# Design review: a minibinder against a Hyphomicrobiales glyoxalase

Target glyoxalase, possibly a single domain: MSKLRHVALIVSDPEASAAFYEKAFGMTRCGTARRGIYMTDGMMNLALLKKEGEKERLGVFHFGMWVEDLDKAEKAIQGAGGSYLTGRPTSPNSFYEAKYRDPDGIVFDVTHTGWAGAKQ

Starting binder, 80 residues: SNMTEAELYYVVLSGMDQLADQKQAIEANPNASQKEKEIAAAIEALLAEDDKLFEEYKKTGDVAILEKQLAMIQELRRQQ

A model of the two together, with the target as the first chain:
């Protein structure tokens, strides 16, 4: 089983963005990121990450899939024309996000543990 | 590695973000094992070194710095 559960945005001011999503959609804070704020609507994690450096652009940074089984998901990704980048966990309790690209080069995360505030 | 600079940037920055989340979760857990505490300390040291490297990357644009940052993430994961 697989579910879309995470979207990361690069924003100029995470506090201002959080206030916007709170006011517009009733989203709530559900955690702190290294460079921003995690928001939730009860289903999804929306990461609001502060832009770092000139090469990073405001916009959608990546998305993340929750999967029941990492090995099955990796086989399915690779069989559909995606490729592995890095980050497969080394143990069942690892907190890592595996990272892949789709056939167009769109990058995404895969985890079996989920994200803050997201429904599993 | 066959990653473009954009892909390296993605995996490095998102990797550092995820490691910081891992450290925070360990620190918030009163029942964290000694191994988990050692992992959190290793992440803290890695993030401190990464801050210096990323400042240099921002100044120079040298992709070799991103490759070094990725190697640091991979080595820390291998040790866990």
């Amino acid at each position: 089983m697989s579910k879309l559960r995470h979207v990361a945005l690069i924003v100029s001011d995470p506090e201002a963005s959080a206030a916007f999503y709170e006011k517009a959609f009733g989203m709530t804070r559900c955690g702190t990121a290294r460079r921003g704020i995690y928001m939730t609507d009860g289903m999804m994690n929306l990461a609001l990450l502060k832009k770092e450096g000139e090469k990073e652009r405001l916009g959608v940074f990546h998305f993340g899939m929750w999967v029941e089984d990492l090995d099955k998901a990796e086989k399915a990704i690779q069989g559909a024309g995606g490729s592995y980048l890095t980050g497969r966990p080394t143990s069942p309790n690892s907190f890592y996000e595996a990272k892949y690209r789709d056939p167009d080069g769109i990058v995404f995360d895969v985890t079996h543990t989920g994200w803050a505030g997201a429904k599993q | 590695s066959n990653m473009t600079e954009a892909e390296l940037y993605y995996v490095v920055l998102s990797g550092m973000d995820q490691l910081a989340d891992q450290k925070q979760a360990i620190e918030a857990n009163p029942n964290a094992s000694q191994k988990e505490k050692e992992i959190a300390a290793a992440i803290e040291a890695l993030l401190a070194e990464d801050d210096k490297l990323f400042e240099e990357y921002k100044k120079t644009g040298d992709v070799a710095i991103l490759e070094k940052q990725l190697a640091m993430i991979q080595e820390l994961r291998r040790q866990q």

The binder's first helix lies across the target's strands and loops. Binder Y10 sits among target F61, H62, K99 and V107, while binder D17 pairs with target R34 and R35. Helix 2 reaches the charged target loop E52–E56, and helix 3 approaches target Y96. All structures and outcomes here are computed, and none has been checked by experiment. Residues belong to the binder unless marked as the target's.

## Y10W and A20K

Together, Y10W and A20K are predicted to be strongly deleterious, so the starting design remains the current lead. Y10 had hydrogen-bonded to target D109 and the backbone of target F108, and A20 had touched target R34. The variant cannot be placed reliably on the target. Tryptophan may be too bulky, or lysine may repel the arginine, but this pair cannot separate the two.

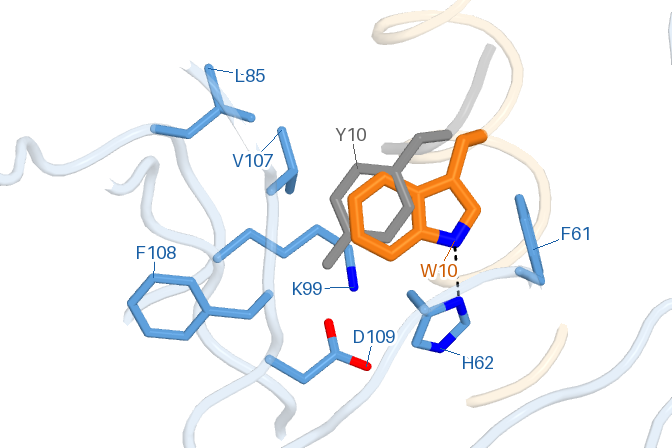
Y10W near target F61, H62 and D109, with the old side chain gray, the new one orange and target residues blue. Throughout, dashed lines are the polar contacts of just the one model drawn; the text counts only contacts that most of the models share.

## M16K and Q24F

The variant with M16K and Q24F scores above the starting design and becomes the current lead. In helix 1, F24 trades a hydrogen bond to the target T32 backbone for packing along target T32, A33 and R34. K16 lies against target R34 as methionine did, despite their like charges. Either edit could account for the gain.

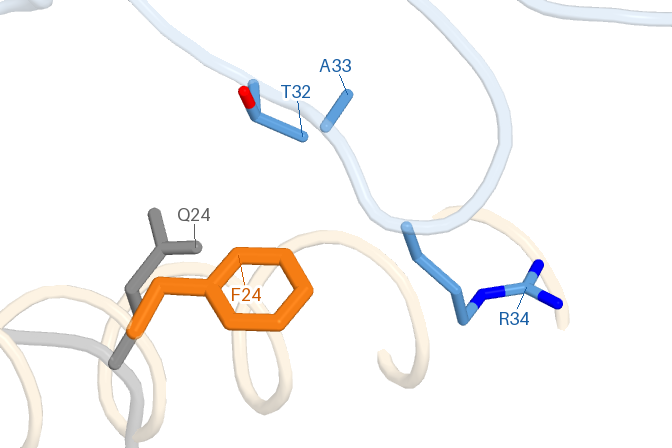
Q24F beside target T32, A33 and R34.

## Y10H and D21F

Combining Y10H with D21F is predicted to be neutral, and neither is kept. Histidine retains contact with target F61, H62 and V107, hydrogen-bonding to target H62 instead of D109. F21 gives up a hydrogen bond to target Y38 but rests against it and target F95. Both edits may be tolerated, or their effects may cancel.

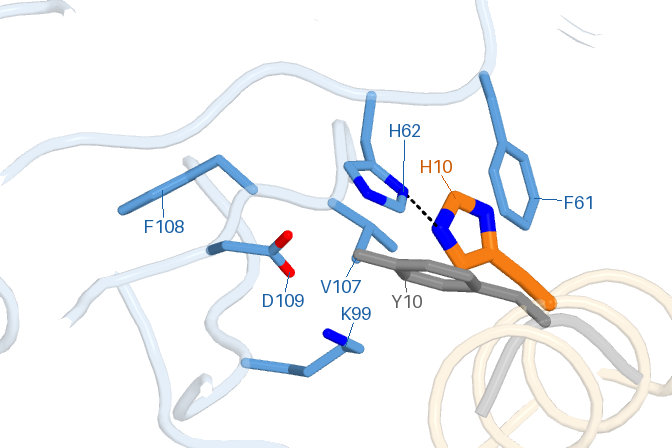
Y10H among target F61, H62, V107 and D109.

## R77Y

R77Y scores level with the current lead and is set aside. The helix 3 arginine only grazes target T90 and Y96, whereas tyrosine settles against the latter. That aromatic contact apparently adds little.

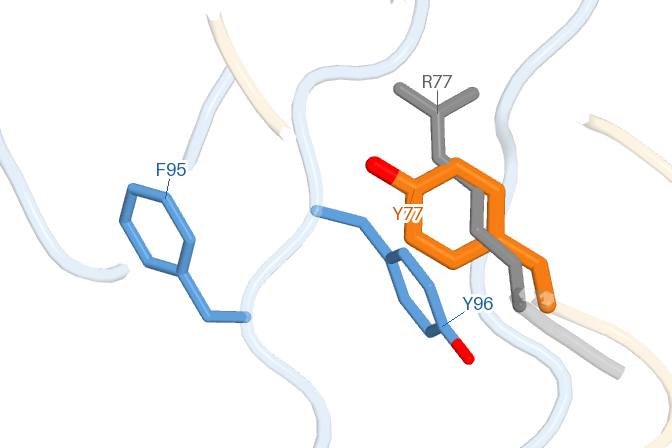
R77Y with target F95 and Y96.

## F24M and K37A

The prediction for F24M with K37A is neutral, leaving the current lead in place. Methionine preserves the packing against target T32 and A33 but not R34, suggesting that the ring is dispensable. Position 37, in helix 2, makes no lasting target contact with either side chain.

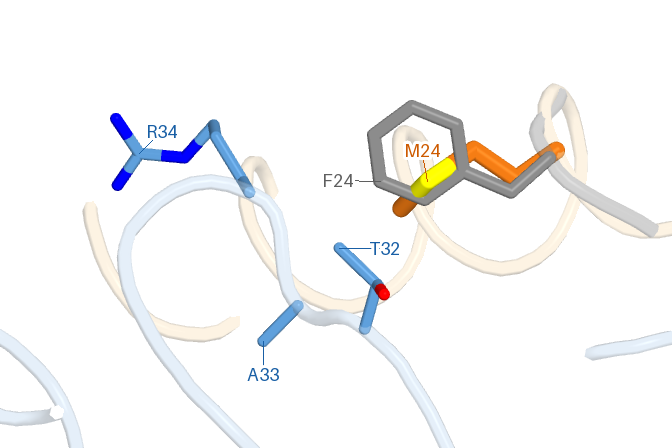
F24M next to target T32, A33 and R34.

## F24Q and D50Q

F24Q and D50Q together score about the same as the current lead and are not retained. Glutamine 24 recovers its hydrogen bond to the target T32 backbone, position 50 stays out of the interface, and K16 gains a salt bridge to target E52. Since reverting position 24 seems to cost nothing, M16K is the likelier source of the earlier gain, though D50Q clouds the comparison.

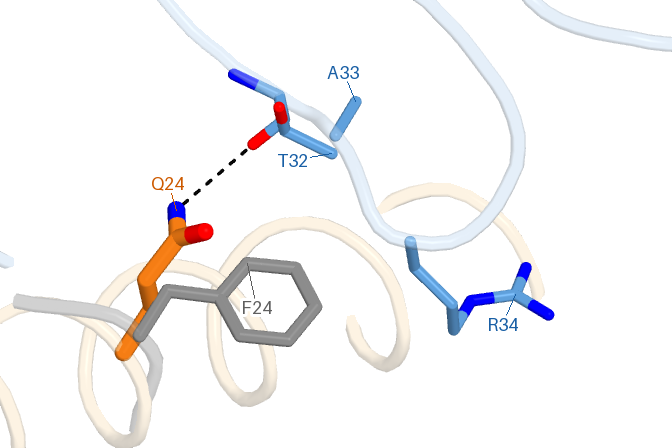
F24Q alongside target T32, A33 and R34.

## K16Q

K16Q is predicted to be deleterious, so lysine stays. Glutamine removes the like-charge pairing with target R34 but scarcely reaches that residue. L13 also loses contact with target R35, and F24 with target T32 and A33. Packing by a long side chain may matter more here than the repulsion.

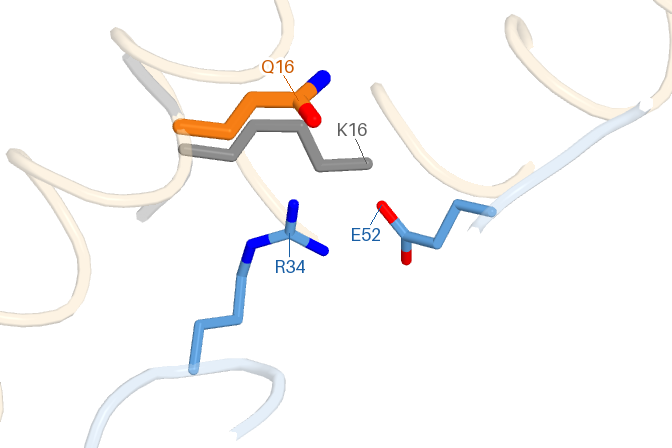
K16Q with target R34 and E52.

## L13W

With L13W, the variant scores below the current lead and is dropped. Leucine, in helix 1, fits among target R35, E52 and E56. Tryptophan replaces that packing with a hydrogen bond to target E52, suggesting that its large ring fits poorly between the loops.

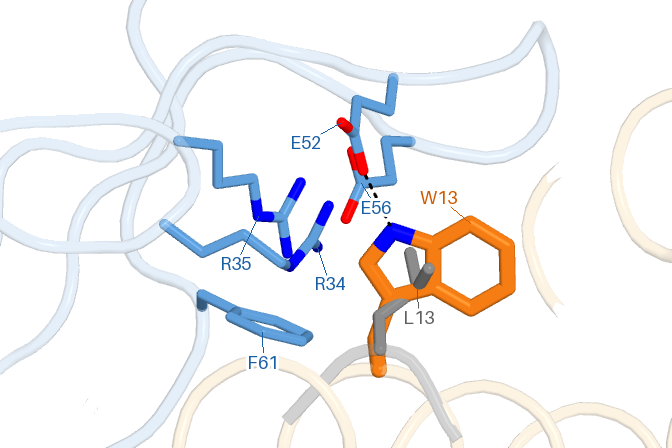
L13W amid target R35, E52 and E56.

## A20K

On its own, A20K is predicted to be neutral and is not adopted. Lysine touches target R34 as alanine did, while F24 loses contact with target A33 and R34. This points to Y10W as the main problem in the first variant, although the background has since changed.

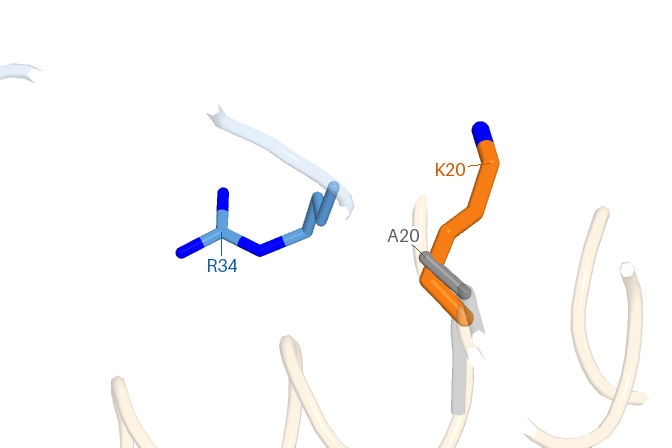
A20K beside target R34.

## Y10D and F24K

Y10D with F24K scores on a par with the current lead, which stands. Aspartate retains only the packing against target F61 and comes near the like-charged target E56. K24 exchanges packing for hydrogen bonds to target T32. The contacts do not explain why losing so much of tyrosine's packing is tolerated.

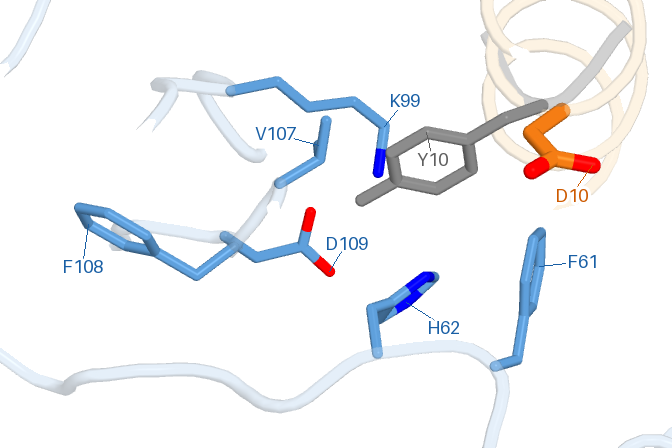
Y10D with target F61, H62, K99 and D109.

## L13R

A neutral result is predicted for L13R, and leucine is kept. In place of leucine's packing, arginine forms a salt bridge to target E52 but approaches positive target R34 and R35. Attraction and repulsion may offset each other.

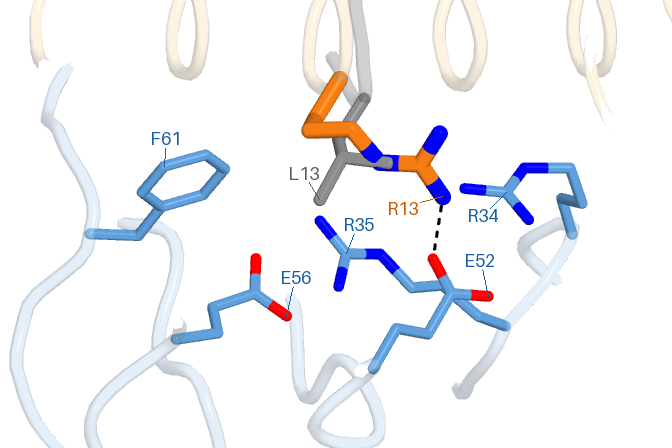
L13R near target R34, R35 and E52.

## S14D and R78Y

S14D and R78Y are jointly predicted to be beneficial, and both enter the current lead. In helix 1, serine's hydrogen bond to target K99 becomes a salt bridge, with packing against target F61 and K99, despite the nearby negative target D109. In helix 3, R78 had brushed target T90, and Y78 makes no persistent contact. The contacts favor S14D as the explanation, but no variant isolates it.

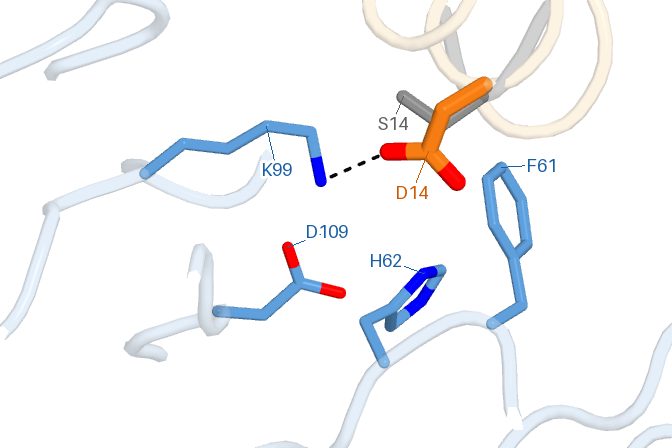
S14D among target F61, H62, K99 and D109.

## N2Q

N2Q scores even with the current lead and is left out. Both residues in this N-terminal loop make a backbone hydrogen bond to target R101, which probably makes side-chain length unimportant.

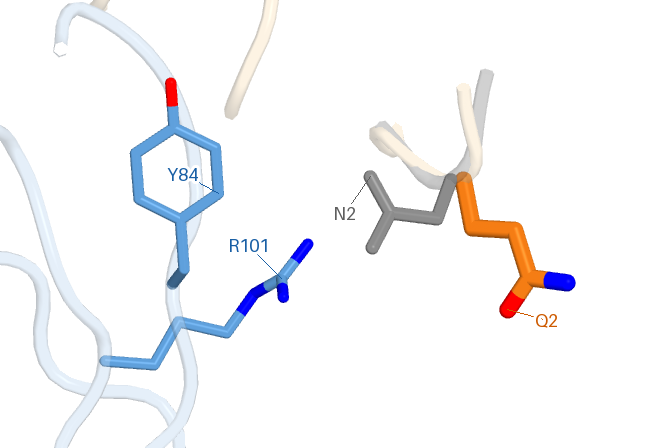
N2Q with target Y84 and R101.

## Y9R

Y9R is predicted to be neutral and is not carried forward. The helix 1 tyrosine lies against target K55 and E56 and hydrogen-bonds to the target E52 backbone. Arginine keeps only the contact with like-charged target K55. A hydrogen bond gained between Y10 and target D109 may compensate.

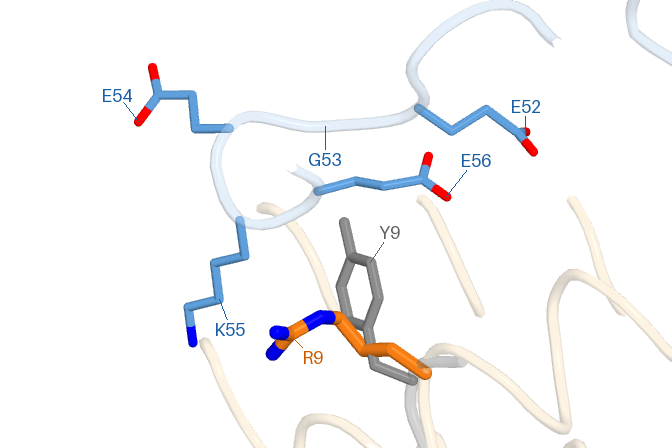
Y9R beside target residues E52 through E56.

## K35F

K35F makes no appreciable predicted difference, so the current lead is unchanged. Neither side chain at this helix 2 position steadily engages the target.

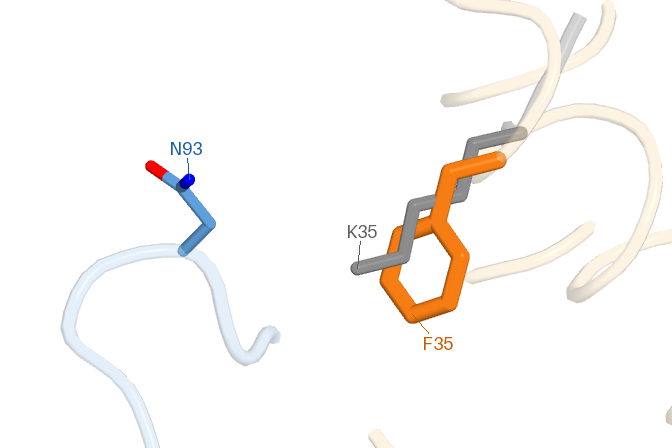
K35F shown with target N93.

## Y9E

Y9E scores above the current lead, and this variant takes its place. Glutamate gives up tyrosine's bond to the target E52 backbone, lies along target G53–K55, and hydrogen-bonds to the backbone of target E54 and K55. Carboxylates are good acceptors for backbone amides, which plausibly outweighs both the nearby negative target E56 and the lost salt bridge between binder E5 and target K55.

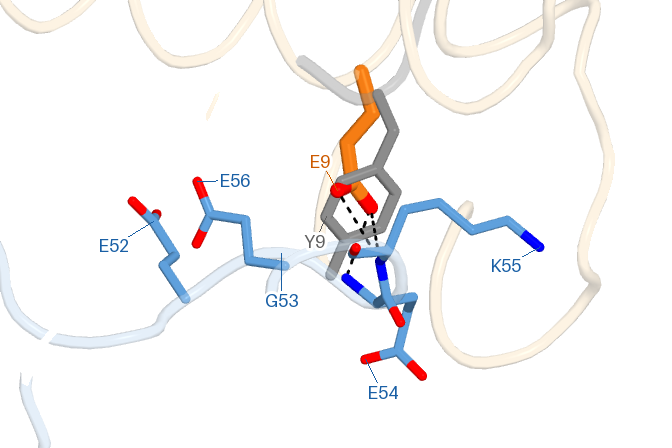
Y9E beside target residues E52 through E56.

## F54K

F54K is predicted to be deleterious and is discarded. The helix 2 phenylalanine covers target E52 and G53. Lysine gains a salt bridge to target E52 but loses the glycine contact. An ion pair on this loop may be worth less than the ring's broad packing.

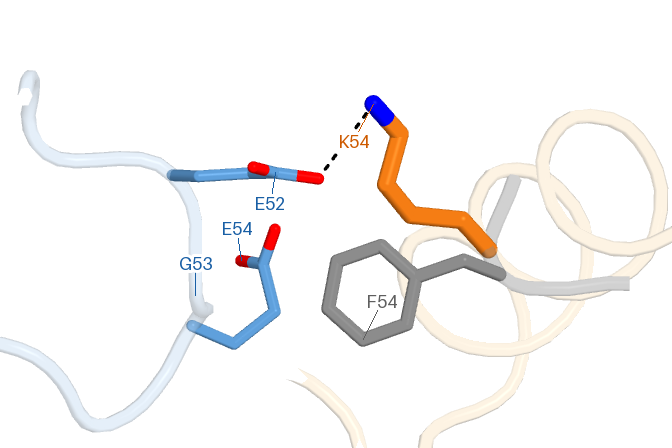
F54K with target E52, G53 and E54.

## F54H

The F54H variant scores below the current lead, so phenylalanine remains. Histidine only skims target E52 and G53, suggesting that a smaller, more polar ring cannot supply the same packing.

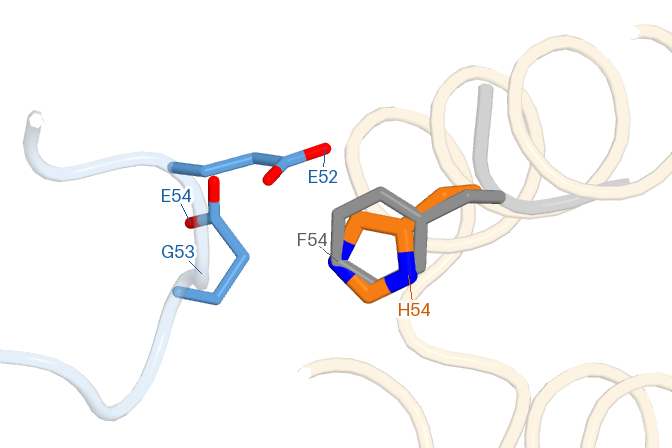
F54H near target E52, G53 and E54.

## K16R and Q22A

Pairing K16R with Q22A is predicted to be deleterious, and neither is kept. Arginine stays against target R34 and adds a salt bridge to target E52. Further along helix 1, alanine rests on target F95, which glutamine hardly reached. These added contacts do not explain the decline, and neither edit can be singled out.

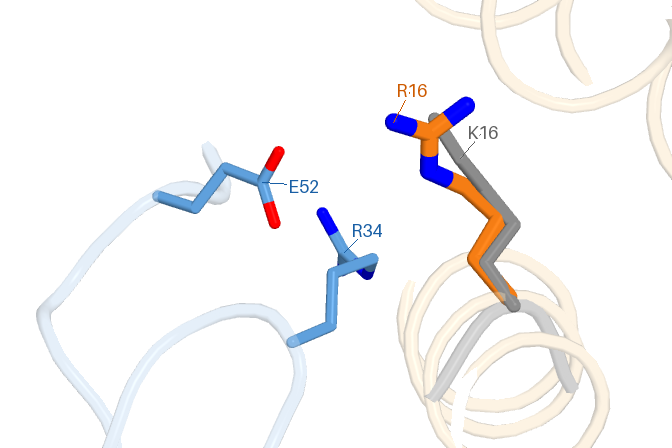
K16R with target R34 and E52.

## The final design and what the target favors

The best design carries Y9E, S14D, M16K, Q24F and R78Y. It scores far above the start, and its interface is confidently predicted.

Final sequence: SNMTEAELEYVVLDGKDQLADQKFAIEANPNASQKEKEIAAAIEALLAEDDKLFEEYKKTGDVAILEKQLAMIQELRYQQ

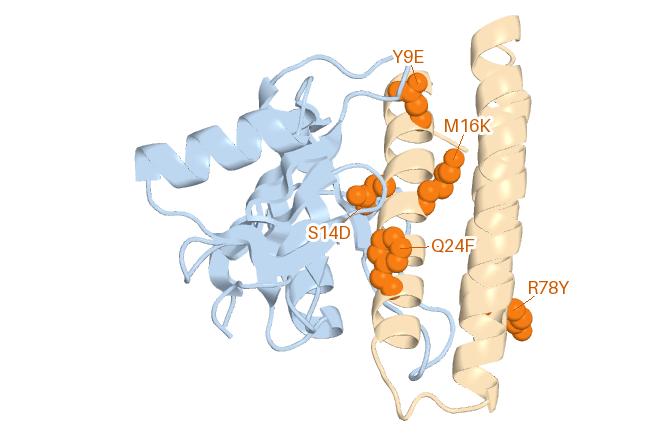
The final complex, with the target pale blue, the binder pale orange and side chains that differ from the start as orange spheres.

The predictions favor an interface carried by helix 1, with acidic side chains facing specific partners: E9 at the backbone of target E54 and K55, D14 at target K99, D17 at target R34 and R35, and E7 at target R101. Only E9 was tested alone, and the last two were never edited.

They also favor close packing against the target's charged loops, with leucine at 13, lysine at 16 and phenylalanine at 54. Y10 fills the site around target F61 and H62, although smaller residues are tolerated in paired edits. Position 24 appears permissive, and F24 makes no steady contact in the final model. The edits at 2, 35, 37, 50 and 77 offer no evident gain.

The predictions disfavor tryptophan at 13 and probably at 10, glutamine at 16, lysine or histidine at 54, and the combination of K16R with Q22A. A salt bridge to target E52 is not enough by itself, since no variant that gains one scores above the lead it came from.